# Shaping a minibinder against an acyl-CoA N-acyltransferase

The target is an acyl-CoA N-acyltransferase from Mycenaceae.

Target sequence: MADILVPATSPELKAYCIRIRKTVFVQEQGYSHVDEDNQPEDAVALHFLLRDSSTVDDGFMGTARLSARPEQTYVLSRFALLPPFRGGGMGSRFIRALEQWIRKQDGFHFVNLEAQDGSYGFYEKLGYTQQSAEPYIEEGRRHLLMRKDLRERKNEVLTHNSTHL

Starting binder: MYKDLTLEELKEREEEQRKKVLKIYEKVAKKYPNVDKGGMADKFGEKLTKEEIKEFKKWNILILAVMAKKAVLKGDPFLSSLYKEVLENN

The predicted pose of the binder on its target:
Amino acid sequence: MADILVPATSPELKAYCIRIRKTVFVQEQGYSHVDEDNQPEDAVALHFLLRDSSTVDDGFMGTARLSARPEQTYVLSRFALLPPFRGGGMGSRFIRALEQWIRKQDGFHFVNLEAQDGSYGFYEKLGYTQQSAEPYIEEGRRHLLMRKDLRERKNEVLTHNSTHL
Amino acid sequence: MYKDLTLEELKEREEEQRKKVLKIYEKVAKKYPNVDKGGMADKFGEKLTKEEIKEFKKWNILILAVMAKKAVLKGDPFLSSLYKEVLENN
């Protein structure tokens, strides 16, 4: 499963990450402000392309962004799978691979994310808990701040995808 | 060049750079207390100077270089190839 994460170590690979984000968040979901190349947060974050090691060459199935923060935390954002690759537990497998990548980093134990409406159950089954009592609205969509302590590896359930995972 | 450093030397450099980045974070968070709270996570980078962004980029490269050296030492040819450019270009 670690073989399915490809760090975007070049401008070409980062551009691929951005294209997938535009496909999912802009074209499919209607967000107007999805990050483009050279956005300040994209400059300080790590970017990954997601592939299944069993697929034929050249296919990336999705993308994710990890931003390191104080207090042993990574923020997971911009997690997206292209439509043909949703279902069959693929989203869960990519989230677990990202969590394993984080666990290999000295001094990191927590993952924060902002879950879109329709994804709360997906992340809850993966062990994330809601951190704020109130959702916030971004571009007309509800989001919840959620968090997982990676040191607590219990009772995770492999699930089929949510609406967009 | 990072390819010529040992894993322990790379970890030491990563830790030193991490401390610099955390100090930058503390400064930004003091000036903008809500920078990482609900709906604001994407706004952190906007508060950094160009020089500060370079420090974060340097730190990210060191994180990847440590991972790359670990892959080489484990003899994992796929991961070594995947991270190869990080070690060779820095």

All structures and binding effects described here are predicted by computation, not measured.

## The central loop and helix 2

The first mutant combines the binder substitutions Y25→F, D42→Y, E46→L and N60→W, and it underperforms the starting design in silico. Binder D42 forms salt bridges with target R65 and R78, which an uncharged tyrosine cannot replace. Tryptophan at binder position 60 gives up a hydrogen bond to the backbone of target V44. Binder F25 and L46 keep their predecessors' contacts, so the polar losses are the likelier cause.

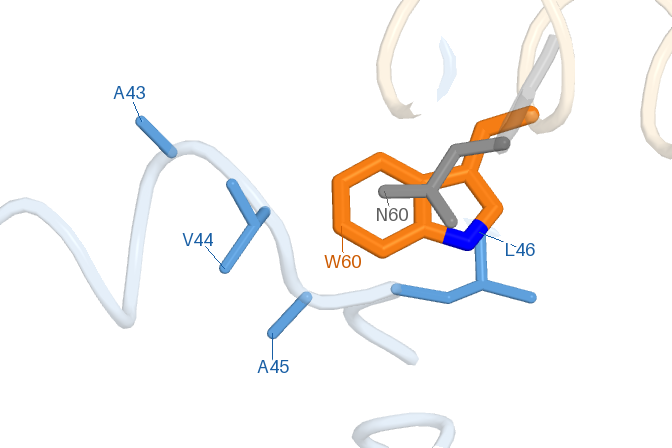
Binder N60→W near target V44, A45 and L46, with the old side chain gray, the new one orange and target residues blue. These views use one predicted model apiece and draw its polar contacts as dashes; a bond that most other predictions lack is treated as absent in the text.

With D36→E, G39→N, K57→P and Y83→L, the binder performs about like the starting design, which is retained. Binder position 36 loses its salt bridge to target R69, while position 39 trades a backbone hydrogen bond to target E114 for a hydrogen bond to target Y136. Binder L83 still rests against target P7. The gains and losses may cancel, or each may matter little.

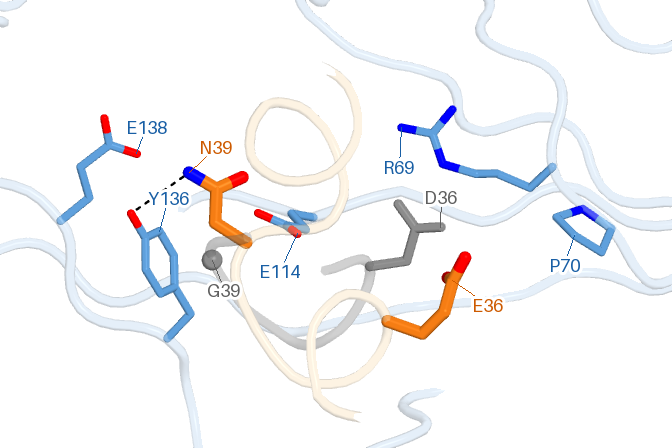
Binder G39→N and D36→E, with target R69, E114 and Y136.

## The flank around the target's N-terminus

Pairing K70→Y with L79→I makes no appreciable difference in silico, and neither is kept. Binder position 70 has no lasting contact with either side chain. Binder I79 lies more closely against target D3, but a hydrocarbon probably gains little beside a carboxylate.

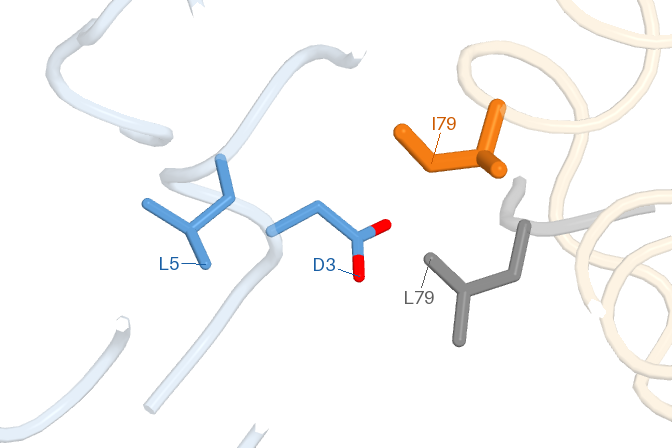
Binder L79→I beside target D3 and L5.

The L64→I and F78→R mutant also comes out level with the starting design and is set aside. Binder I64 meets target P7, T9 and L46, just as leucine does. Binder R78 adds a salt bridge to target D3 without evident benefit, perhaps because water competes well for charges near the end of a chain.

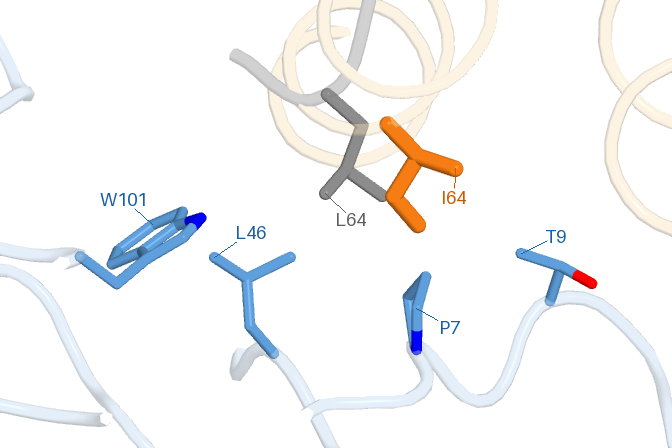
Binder L64→I among target P7, T9, L46 and W101.

## The central loop and helix 3

A mutant carrying G39→V, D42→Y, F44→Y and N60→W underperforms by a wide margin in silico. Binder V39 keeps the backbone hydrogen bond to target E114, and binder Y44 stays against target R69. As in the first mutant, the salt bridges to target R65 and R78 disappear along with the hydrogen bond to target V44. This casts suspicion on D42→Y and N60→W, although the contacts do not explain the larger drop.

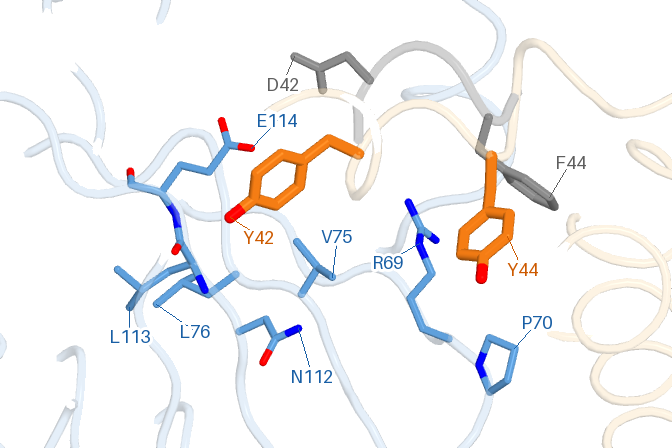
Binder D42→Y and F44→Y, with target R69, V75 and E114.

Together, G38→S and L82→S outperform the starting design in silico, and both are carried forward. Binder L82 leans on target V6, whereas serine sits against target P7 and hydrogen-bonds to its backbone. A small hydroxyl side chain is well suited to reaching an exposed carbonyl. Binder position 38 only grazes the target before and after, but elsewhere binder K11 gains a salt bridge to target D106. S82 is a plausible contributor, though it is not tested alone.

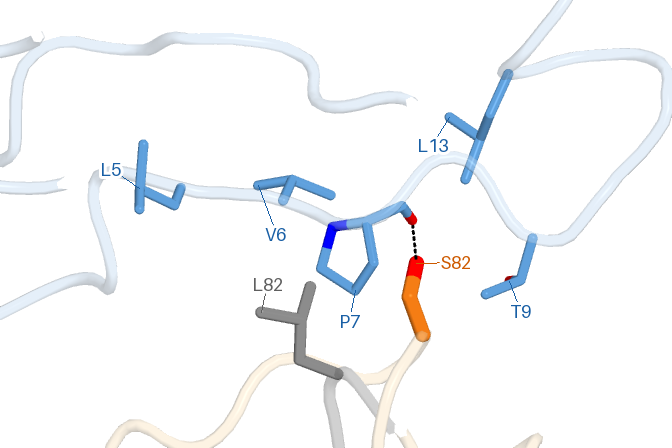
Binder L82→S beside target V6, P7 and T9.

Adding K11→L, M40→R, L48→V and E85→D gives a mutant that underperforms the best design so far in silico. Binder L11 cannot form the salt bridge to target D106, and the shorter binder V48 scarcely reaches target V44. Binder R18 and K70 also lose hydrogen bonds to the target backbone. New contacts from binder R40 to target E114 and Y136 apparently fail to compensate.

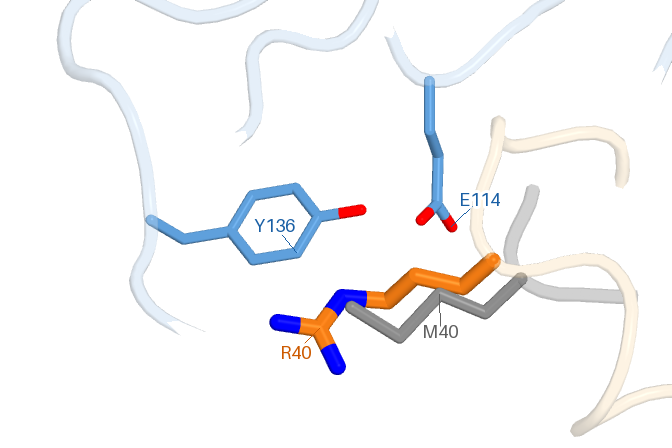
Binder M40→R with target E114 and Y136.

The combination of G45→L and K57→D underperforms in silico as well. Binder G45 makes a backbone hydrogen bond to target E41, which leucine replaces with packing against target P40, E41 and V44. Nearby, binder D42 loses its salt bridges and ends up close to the like charge of target E41, while binder D57 loses touch with target A43. Glycine permits backbone shapes that other residues resist, so the loop may depend on it.

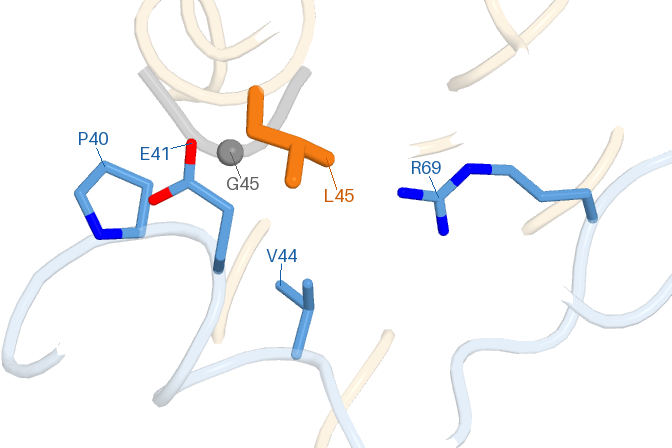
Binder G45→L near target P40, E41 and V44.

When W59→I accompanies S82→I, the binder underperforms the best design so far in silico. The broad ring of binder W59, on helix 2, covers target A68 and F108, and isoleucine holds on to neither. Binder I82 touches target V6 but has no hydroxyl for the backbone of target P7. Either loss could account for the result.

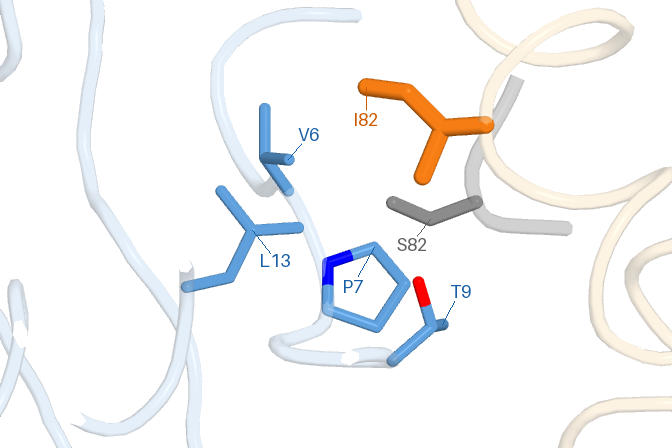
Binder S82→I beside target V6, P7 and T9.

## The target's strands and their edges

The mutant with E26→R, A41→I, K57→A and P77→L outperforms the best design so far in silico, and all four substitutions are carried forward. In the central loop, binder A41 touches only target E41. Isoleucine instead nestles against target strand residues V75, N112, L113, E114 and L145, and its backbone hydrogen-bonds to target R69. Covering this partly hydrophobic surface with a branched side chain probably helps.

On helix 1, the charge reversal gives binder R26 a salt bridge to target E71, where glutamate has no partner. Binder A57 only brushes target A43, and binder position 77 stays out of contact. I41 and R26 are therefore the likeliest contributors, though their shares cannot be separated.

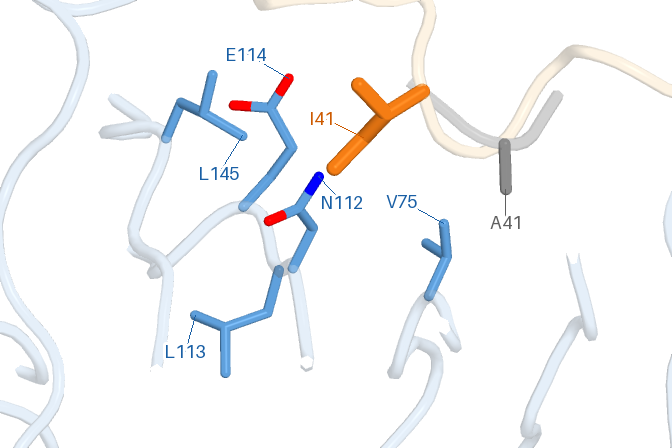
Binder A41→I with target V75, N112, L113, E114 and L145, the old binder superimposed on the new pose.

Introducing K11→W, E46→F, F56→Y and S82→Y makes the binder underperform severely in silico. Binder F46 and Y56 preserve the contacts with target P40 and V44, respectively. However, binder W11 forfeits the salt bridge to target D106, and binder Y82 spreads over target V6, P7 and L13 without serine's hydrogen bond. Tyrosine has a hydroxyl too, but presumably holds it too far out to serve the same role.

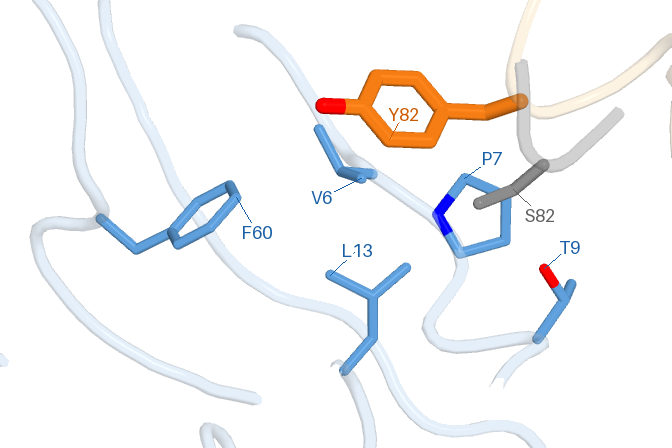
Binder S82→Y among target V6, P7 and L13.

S38→E, K58→E, S80→F and Y83→L together roughly match the best design so far and are not adopted. Binder position 38 shifts from target L145 to target S132 and Y136, while binder E58 and F80 make no lasting contact. Binder L83 loses tyrosine's hydrogen bond to target W101 but lies against both that residue and target P7, suggesting that hydrophobic contact can suffice here.

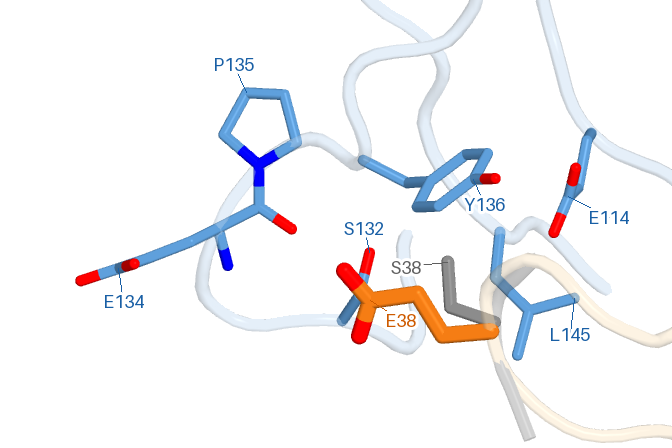
Binder S38→E near target S132, Y136 and L145.

The mutant bearing S38→M, N60→I, S82→I and Y83→V underperforms in silico. Binder I60 and I82 still touch target L46 and P7, respectively, but their side chains cannot hydrogen-bond to the target backbone. Binder V83 seems too short to reach target P7 or W101, and binder M38 loses the contact with target L145. Making the binder more hydrophobic appears to be a poor trade when it removes well-placed polar groups.

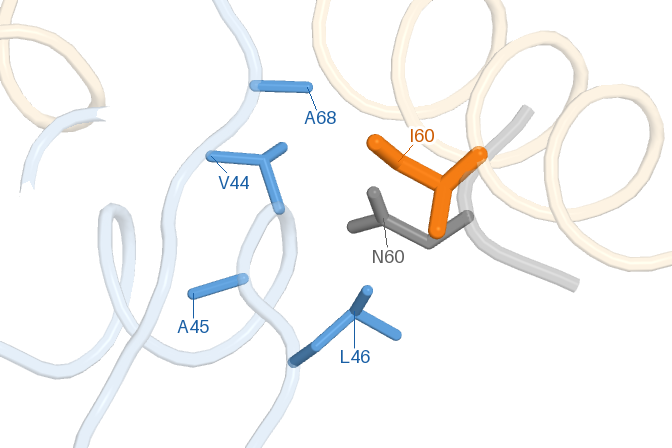
Binder N60→I with target V44, A45, L46 and A68.

A mutant that joins the reversions R26→E and I41→A with S38→K and D42→M underperforms the best design so far in silico. Binder A41 keeps the backbone hydrogen bond to target R69 but gives up isoleucine's packing across the strands. Binder E26 loses the salt bridge to target E71, and binder K38 only skims the surface. Binder M42 exchanges the salt bridge to target R78 for contact with target V75 and S77. The result fits useful roles for binder R26, I41 and D42 without isolating any of them.

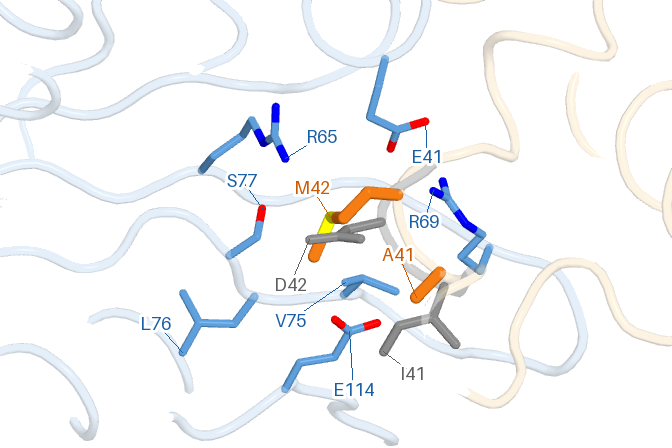
Binder I41→A and D42→M, with target R65, R69, V75 and S77.

## Helix 1 and the loop glycines

With R18→S, V21→Y, G39→N and I41→H, the binder underperforms heavily in silico. Binder N39 and H41 both lose their hold on the target's strands, and binder S18 lacks arginine's contacts with target G107 and F108. Binder Y21 does gain a hydrogen bond to the backbone of target A68. Since G39→N is tolerated in an earlier mutant, a poor fit of the flat, polar histidine in isoleucine's site is a plausible cause, alongside the loss of binder R18.

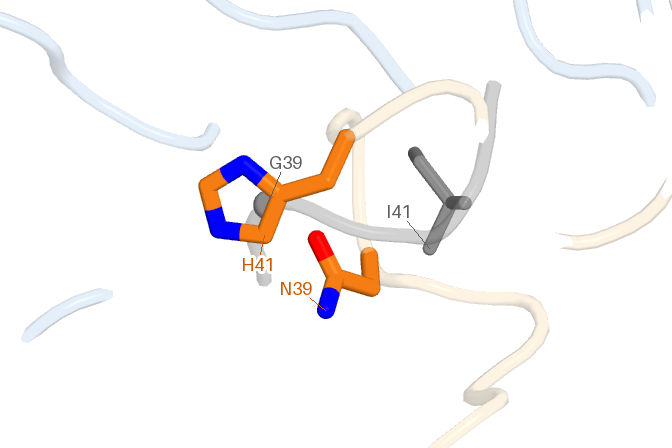
Binder I41→H and G39→N, with the old binder superimposed on the new pose and no target residue near enough to draw.

Combining M1→S, S38→E, G45→A and S80→F yields a mutant that underperforms in silico. Binder S1 and F80 have no stable partners, and binder E38 moves from target L145 to Y136. Binder A45, like leucine before it, touches target P40, E41 and V44 but loses the backbone hydrogen bond to target E41. Binder F44 and S82 lose hydrogen bonds too. Because S38→E and S80→F also occur in a neutral mutant, even a methyl group at position 45 may be enough to disturb the loop.

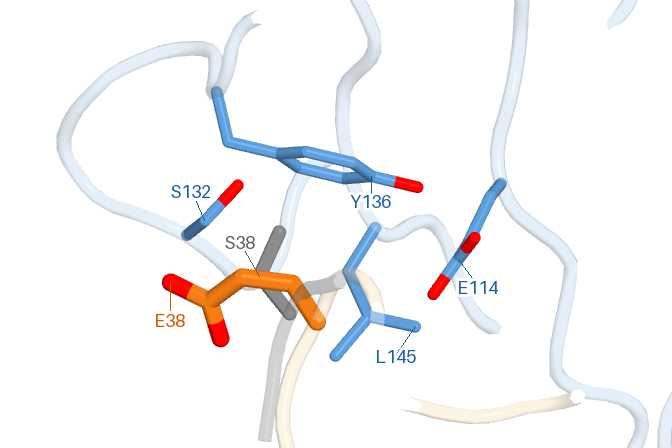
Binder S38→E with target E114, S132, Y136 and L145.

## The whole interface

The best design overall carries E26→R, G38→S, A41→I, K57→A, P77→L and L82→S. It far outperforms the starting design in silico, and its interface is predicted with confidence.

Final binder: MYKDLTLEELKEREEEQRKKVLKIYRKVAKKYPNVDKSGMIDKFGEKLTKEEIKEFAKWNILILAVMAKKAVLKGDLFLSSSYKEVLENN

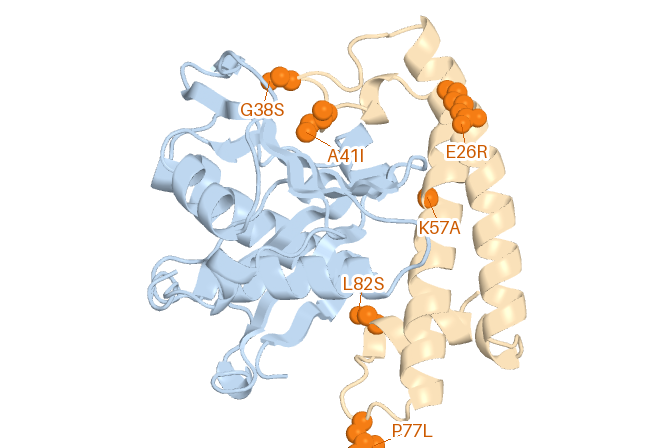
The final complex, with the target pale blue, the binder pale orange and side chains that differ from the start as orange spheres.

In the binder's central loop, the predictions favor a branched hydrophobic residue at position 41 against target V75, L113 and L145, an aspartate at 42 facing target R78, and a glycine at 45 whose backbone bonds to target E41. On helix 1, they favor positive side chains: binder K11 and R26 pair with target D106 and E71, and binder R18 reaches the backbone of target G107.

On helices 2 and 3, the favored binder has a large aromatic at position 59 over target A68 and F108, with compact hydrogen-bond donors at 60 and 82 for the backbones of target V44 and P7. Binder position 83 appears to need enough reach to meet target P7, which either tyrosine or leucine provides.

Because the substitutions come in groups, these preferences remain inferences. Taken together, the predictions argue against adding a side chain at binder position 45, removing the charge at 11 or 42, shrinking 59, placing alanine or histidine at 41, or replacing the small polar residues at 60 and 82 with hydrophobic or aromatic bulk.